Side-chain edits in a minibinder against an Actinomycetota polyketide cyclase/dehydrase

The surface covered by the binder on this polyketide cyclase/dehydrase from Actinomycetota comprised several proline-containing loops, short stretches of strand and one face of a helix.

Target sequence: MSKLAKVHVTHQFTSDPATVFAALSEHENLASIFPARITRVRNGHDSRNGAGSVRRLKIGPLPAFEETVMTAEEPALIEYRITKGSPLKSHRGVQRLTPTADGGTQLDYTIEFAAPVPGLAKVVALALTQSITSGLPKLAP

The binder was a 77-residue miniprotein with three helices, and its starting form could not be placed on the target with confidence.

Starting sequence: NHNLRIIEKMNLSEVIAGVAMIAWFIYDAMEQIKEIEEGGFAKPGDAEKHKELKELLKRLKELHELLKEQLKKMLSQ

Here is the predicted structure of the unmutated complex.
């Protein structure tokens, strides 16, 4: 049986998938979702924000860490992982976009990670859920 | 004192998450230190990594206490 902690937040935007994908892909825009200072470390292999691009996050007093985009399939999917500086093991973030009938976008945002103890996992998962739920409306209409 | 200024601006849920995340960083640093010590400093760079981890652990423990103190303060209001 898997021992991974999981976060799943859904949100509907009135913006179309290409617009939402562009907003999510720009690394510094994630500061609307997480209480973080975010800077670019490296461009992607074939594009600025695509696969291989790296961002550095500084969340309050916590040590900084880096996230790497592993997959970017415009306008439908972004997958990223923590690759440096964080104890969250087996971390994986996935942002999946599907068009809605009205021309908007549904986002399915999942984060999973392994935790050394269940109580820490629950607190972190709740905090991520709160930040993402509060922050996604700020990203785009 | 820089950390104190940051911590004082945090809301309750951020402080709670911070306490949990710092506990996680402490656990991870301690496990890495343990691995180096149990491995007898066998790999190149182990001595320097061990020194860096010890200093990181000290800073993490100090930060953890500041966050826990802030949490107590907020919960008593």
């Amino acid at each position: 049986m898997s021992k991974l902690a999981k976060v799943h937040v859904t949100h509907q935007f009135t913006s179309d998938p290409a617009t939402v994908f562009a907003a999510l892909s720009e690394h510094e825009n994630l500061a609307s979702i997480f209480p973080a200072r975010i800077t670019r470390v490296r461009n992607g292999h074939d594009s600025r924000n695509g696969a291989g691009s790296v961002r550095r996050l500084k969340i309050g007093p916590l040590p900084a860490f880096e996230e790497t985009v592993m997959t970017a399939e415009e306008p439908a999917l972004i997958e990223y992982r923590i690759t440096k500086g964080s104890p969250l093991k087996s971390h994986r973030g996935v942002q999946r976009l599907t068009p809605t009938a009205d021309g908007g976008t549904q986002l399915d945002y999942t984060i999973e990670f392994a935790a050394p103890v269940p109580g820490l996992a629950k607190v972190v998962a709740l905090a991520l859920t709160q930040s993402i739920t509060s922050g996604l409306p700020k990203l785009a209409p | 004192n820089h950390n104190l200024r940051i911590i004082e601006k945090m809301n309750l849920s951020e402080v709670i998450a911070g306490v949990a995340m710092i506990a996680w960083f402490i656990y991870d640093a301690m496990e890495q230190i343990k691995e180096i010590e149990e491995g007898g400093f066998a790999k190149p760079g182990d001595a320097e990594k061990h020194k860096e981890l010890k200093e990181l652990l000290k800073r993490l423990k100090e930060l953890h206490e500041l966050l826990k103190e802030q949490l107590k303060k907020m919960l008593s209001q």

All structures and outcomes described here were predicted by computation, and none was measured in an experiment. Each round was compared with the parent sequence, meaning the best design up to that point. Edits always refer to binder residues.

Round 1. Asn3Arg in helix 1 and Phe25Val in helix 2 together ranked worse than the parent sequence, which was retained. The first edit added a positive charge, and the second exchanged an aromatic ring for a small branched side chain. Neither design had a reliable placement on the target, so contacts could not explain the difference.

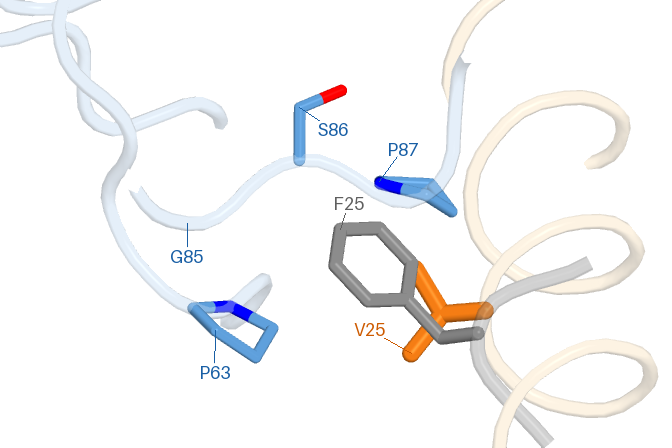
Phe25Val is shown with target Pro63, Gly85, Ser86 and Pro87, with the old side chain in gray, the new one in orange and target residues in blue. The close-ups each come from a single predicted structure, whose polar contacts are dashed; the text counts only contacts that most of the models share.

Round 2. Ile22Gly, in helix 2, was computed to be strongly favorable and was carried forward. The binder now took up a well-defined position, with Gly22 just grazing target Leu62. Glycine has no side chain and usually costs a helix some stability, so the gain probably came from clearance: isoleucine may have kept the helix from settling against this target loop.

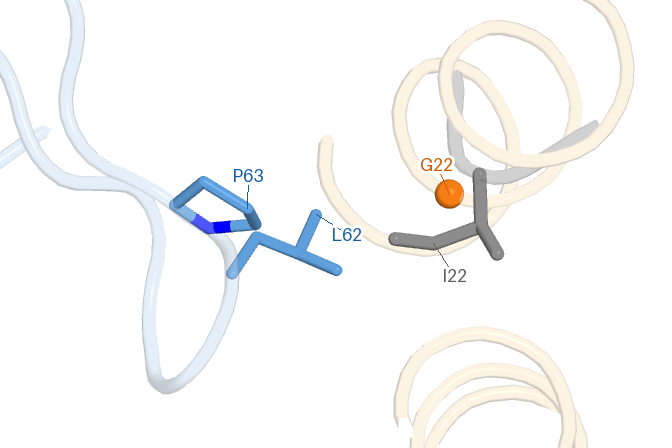
Ile22Gly is shown with target Leu62 and Pro63.

Round 3. Ser76Ala, at the end of helix 3, left the ranking essentially unchanged and was not adopted. Neither residue made a consistent contact with the target, which suggested that the serine hydroxyl mattered little to the interface.

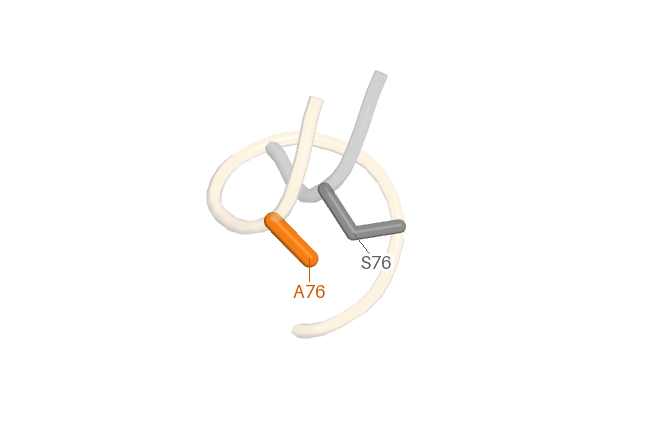
Ser76Ala is shown, with no target residue close enough to be drawn.

Round 4. Met10His, in the loop after helix 1, and Leu63Met, in helix 3, ranked far worse. In the parent sequence, Met10 lay against target Ile59 and Gly60, and Leu63 against target Pro61 and Leu62. The variant could no longer be placed reliably. Both edits altered nonpolar side chains holding the same stretch of target, and either could have been responsible.

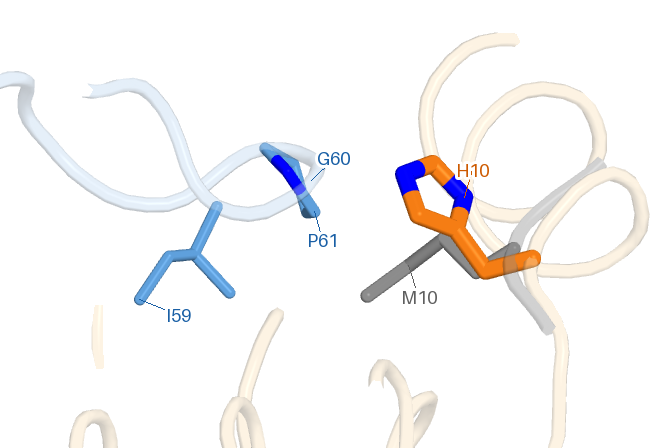
Met10His is shown with target Ile59, Gly60 and Pro61.

Round 5. Met10Ser with Leu56Arg was computed to be strongly unfavorable. The short, polar serine gave up methionine's contacts with target Ile59 and Gly60, and binder Leu63 lost target Leu62. Arg56, in helix 3, met target Pro63 more fully than leucine had, while binder Asn3 and Tyr27 reached target Pro61 and Val117, respectively. These gains apparently did not offset the lost nonpolar packing, although the edits were not separated.

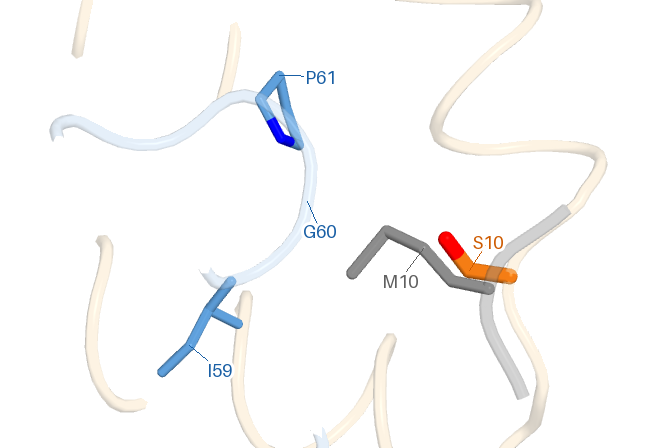
Met10Ser is shown with target Ile59, Gly60 and Pro61.

Round 6. With Ile7Tyr in helix 1, the design ranked worse. Isoleucine had rested on target Pro61, whereas tyrosine found no lasting partner. In helix 2, Met21 lost its contact with target Pro87, Trp24 its hydrogen bond to that residue's backbone, and Asp28 its salt bridge to target Lys89. The larger ring may have fitted poorly and shifted the whole binder.

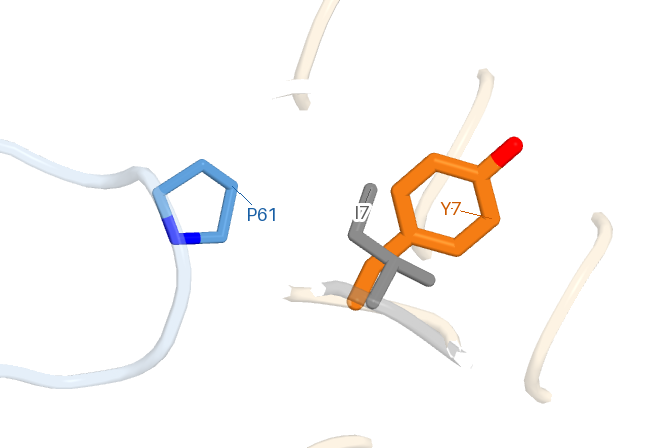
Ile7Tyr is shown with target Pro61.

Round 7. Trp24Phe, in helix 2, was computed to be about neutral and was not kept. Tryptophan had hydrogen-bonded to the backbone of target Pro87 and contacted target Pro87, Leu88, Phe113 through Pro116, Leu120 and Val124. Phenylalanine lost that bond and the Phe113 to Pro116 stretch but added target Val117 and Ala121, and binder Tyr27 also reached Val117. The indole hydrogen bond therefore seemed dispensable.

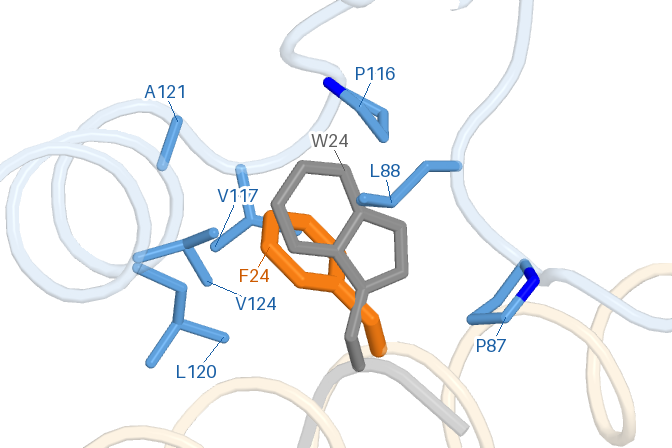
Trp24Phe is shown with target Pro87, Leu88, Pro116, Val117, Leu120, Ala121 and Val124.

Round 8. Met21Trp, in helix 2, ranked level with the parent sequence, and methionine stayed. Both side chains contacted target Ile59, but tryptophan exchanged target Pro87 and Leu88 for Phe65, Val124 and Leu128. Binder Ala20 moved from target Val123 to Val124. One set of nonpolar contacts appeared to substitute for another in a region with room for either residue.

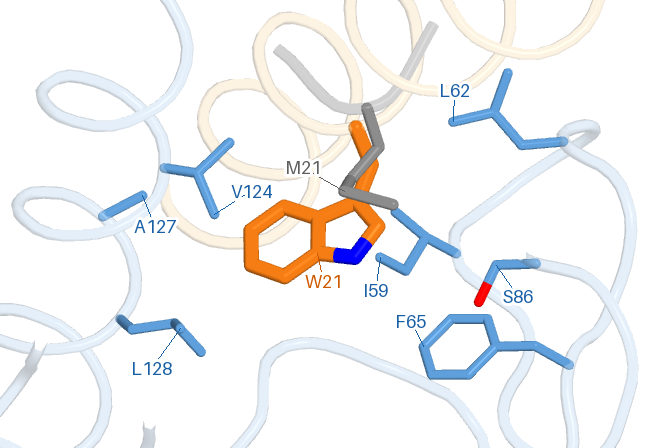
Met21Trp is shown with target residues including Ile59, Phe65, Val124 and Leu128.

Round 9. The helix 2 pair Ser13Leu and Asp28Met ranked far worse. Ser13 had only brushed target Pro35, while Asp28 had lain against target Pro87 and formed a salt bridge with target Lys89. The variant had no dependable placement. Loss of the charge pair was a plausible cause, but added bulk at position 13 could also have contributed.

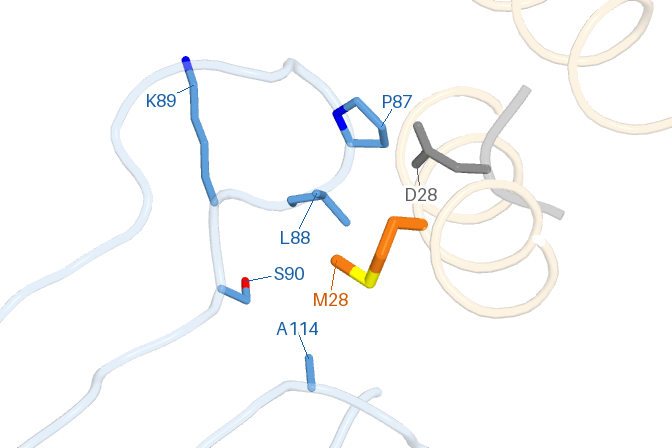
Asp28Met is shown with target Pro87, Leu88, Lys89, Ser90 and Ala114.

Round 10. Glu14Arg, in helix 2, made no appreciable difference to the ranking and was not adopted. Arginine kept glutamate's contact with target Pro35, extended to target Ala36 and hydrogen-bonded to its backbone. Binder Asn3 also gained target Pro61. The tolerated reversal suggested that the sign of the charge mattered little here, and the added contacts brought no evident benefit.

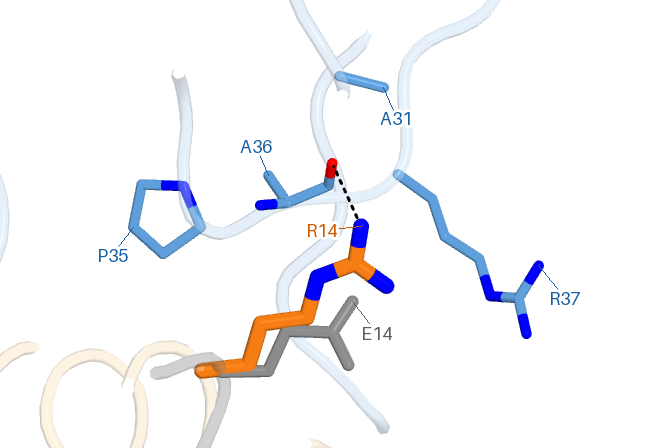
Glu14Arg is shown with target Ala31, Pro35, Ala36 and Arg37.

Round 11. Ile6Tyr in helix 1, combined with Gly18Asn in helix 2, was computed to be highly unfavorable. Tyr6 kept target Gly60 but lost Pro61. Gly18 had skimmed target Ile59 and Leu62, whereas asparagine pressed against Leu62. Binder Met10 slid from target Ile59 and Gly60 to Pro61, binder Glu14 left target Pro35, and binder Phe25 gained target Ser86. Extra volume at either edited position may have pushed the interface out of register.

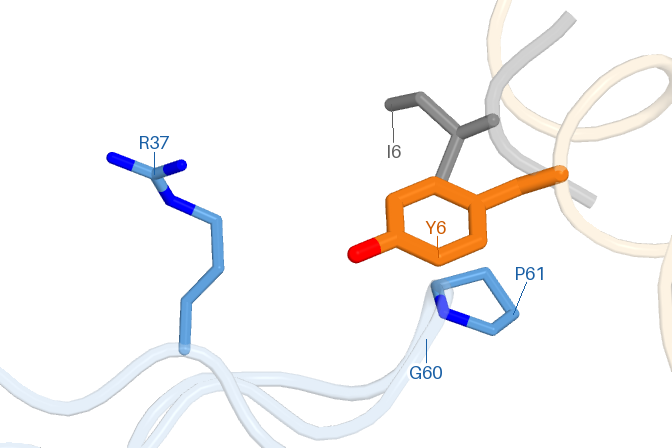
Ile6Tyr is shown with target Arg37, Gly60 and Pro61.

Round 12. Asp28Asn and Leu67Gln together ranked far worse. Asparagine still met target Pro87 but, being uncharged, formed no salt bridge with target Lys89. In helix 3, leucine's packing against target Leu62 gave way to marginal glutamine contacts with Pro61 and Leu62. Binder Met10 and Leu63 lost target Ile59 and Leu62, respectively, although binder Asn3 and Tyr27 gained contacts. The lost charge, the added polarity beside a leucine, or both could have explained the result.

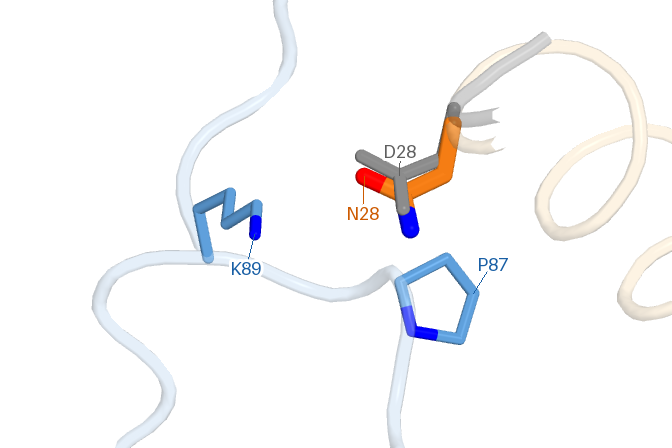
Asp28Asn is shown with target Pro87 and Lys89.

Round 13. Glu14Met with Ile16Leu, both in helix 2, was computed to be strongly unfavorable. Position 14 remained against target Pro35, the faint contact at position 16 moved from target Ala127 to Val123, and binder Asn3 gained target Pro61. These small changes did not account for so large a decline.

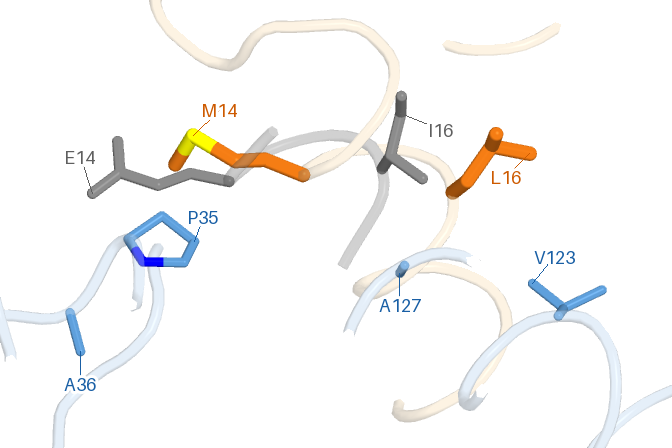
Glu14Met and Ile16Leu are shown with target Pro35, Ala36, Val123 and Ala127.

Round 14. The design carrying Trp24Val and Asp28Phe ranked far worse. Of tryptophan's partners, valine kept only target Pro87, Leu88 and Leu120, without the hydrogen bond. Phe28 lay against target Ser86 and Pro87, and the salt bridge to Lys89 was gone. Binder Ala20 and Leu63 lost target Val123 and Leu62, respectively, while binder Asn3 and Tyr27 gained contacts. Removal of Asp28 was shared with rounds 9 and 12, making it a likely but unisolated cause.

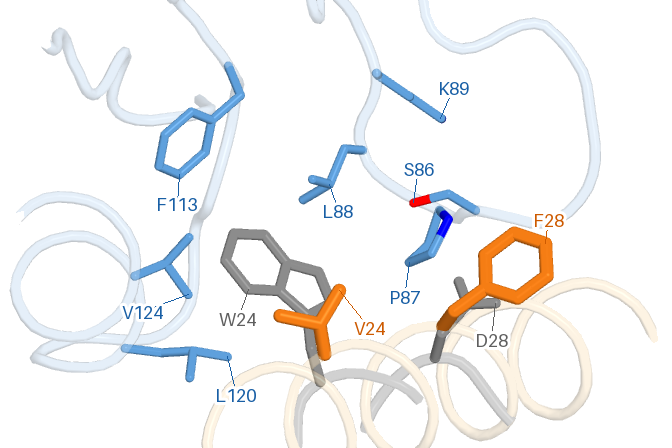
Trp24Val and Asp28Phe are shown with target residues including Ser86, Pro87, Leu88, Lys89 and Leu120.

Round 15. Ile6Leu in helix 1 and Ala20Asn in helix 2 were jointly computed to be highly unfavorable. Ile6 had covered target Gly60 and Pro61, and Ala20 had sat against target Val123. After the edits, the binder's position became uncertain. A larger, polar amide probably suited the nonpolar target helix poorly, though the altered branching at position 6 could not be excluded.

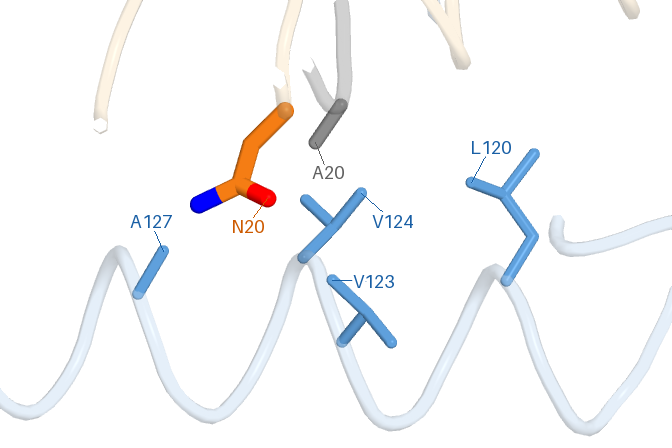
Ala20Asn is shown with target Leu120, Val123, Val124 and Ala127.

Round 16. Leu60Lys, in helix 3, ranked worse. Leucine had packed against target Pro63, which lysine scarcely reached, and binder Met21 lost target Ile59. A branched hydrocarbon probably covered the proline ring better than a flexible, charged side chain did.

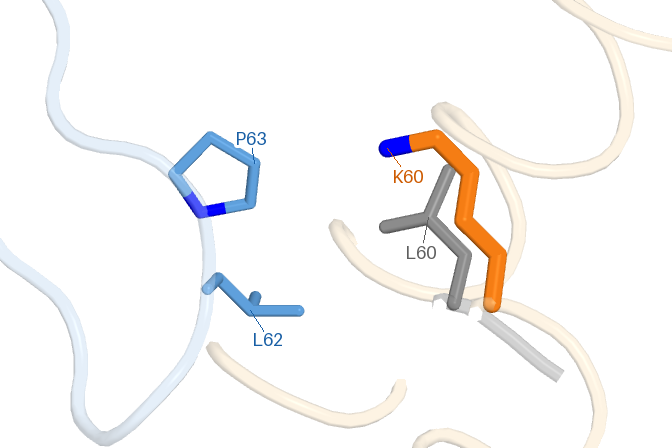
Leu60Lys is shown with target Leu62 and Pro63.

Round 17. Ser13Thr with Trp24Gly was computed to be favorable, and both edits entered the parent sequence. Threonine rested on target Ala127 in place of serine's slight contact with target Pro35. Glycine gave up tryptophan's hydrogen bond and broad packing, only grazing target Pro87 and Leu120, but binder Met21 gained target Phe65 and binder Tyr27 gained target Val117. Threonine's extra methyl group may have helped, as may a closer fit without the indole, and their shares remained unresolved.

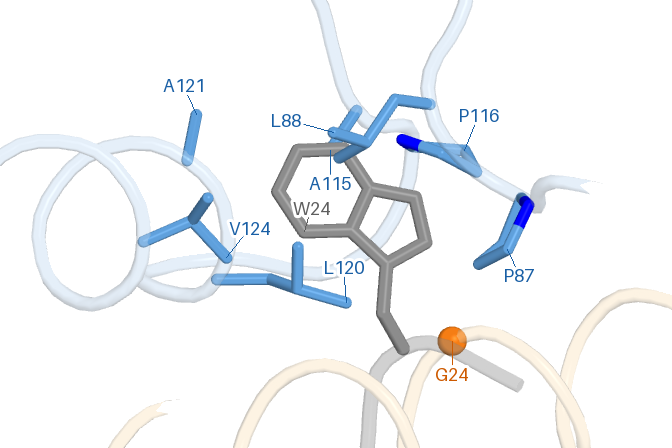
Trp24Gly is shown with target residues including Pro87, Leu88, Pro116, Leu120 and Val124.

Round 18. Thr13Ser and Tyr27Gln, both in helix 2, ranked worse than the new parent sequence. Serine left target Ala127 for a light touch on Pro35, and glutamine kept target Pro116 but lost Val117. Binder Ala20 and Met21 lost target Val123 and Val124, respectively, while binder Asp28 shifted from target Pro87 to Ser86 and binder Phe25 gained target Phe65. Both edits removed nonpolar surface, which may have loosened the fit along the target helix.

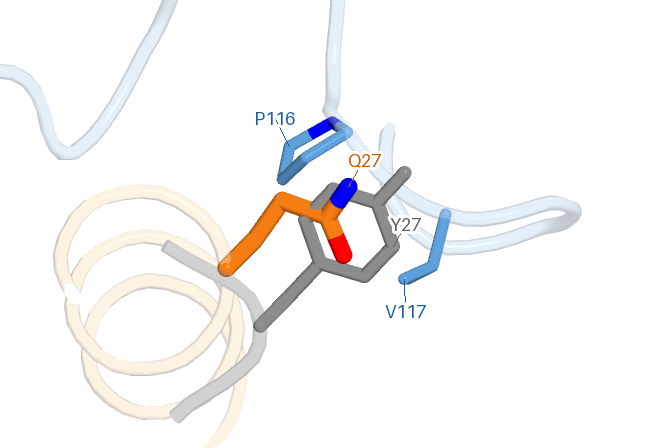
Tyr27Gln is shown with target Pro116 and Val117.

The best design overall came from round 17 and carried Ser13Thr, Ile22Gly and Trp24Gly. It ranked far better than the starting sequence, and its interface was predicted with confidence.

Final sequence: NHNLRIIEKMNLTEVIAGVAMGAGFIYDAMEQIKEIEEGGFAKPGDAEKHKELKELLKRLKELHELLKEQLKKMLSQ

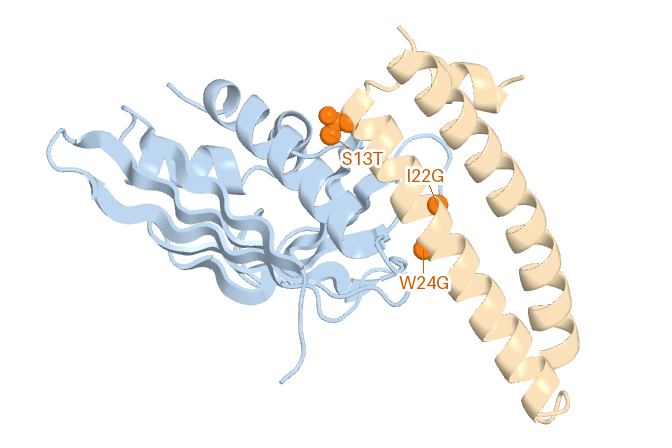
The final complex is shown with the target in pale blue, the binder in pale orange and the side chains that differ from the start as orange spheres.

Taken together, the predictions favored a mostly nonpolar binder face centered on helix 2. Met21 reached target Ile59, Phe65, Pro87, Leu88 and Val124, and tryptophan was tolerated in its place. Binder Phe25 spanned target Leu62, Pro63 and Pro87, and binder Tyr27 covered target Pro116 and Val117. The target stretch from Ile59 to Pro63 was best served by aliphatic side chains, namely binder Ile6, Ile7, Met10, Leu60, Leu63 and Leu67. Single edits argued against tyrosine at position 7 and lysine at position 60.

The predictions also favored small residues where helix 2 approached the target, most clearly glycine at position 22. Position 24 did not require a large ring, since glycine there ranked better when accompanied by Thr13. On the less direct evidence of paired edits, they favored keeping Gly18 and Ala20 small, avoiding polar replacements for Met10 and Leu67, and retaining the negative charge of Asp28 opposite target Lys89.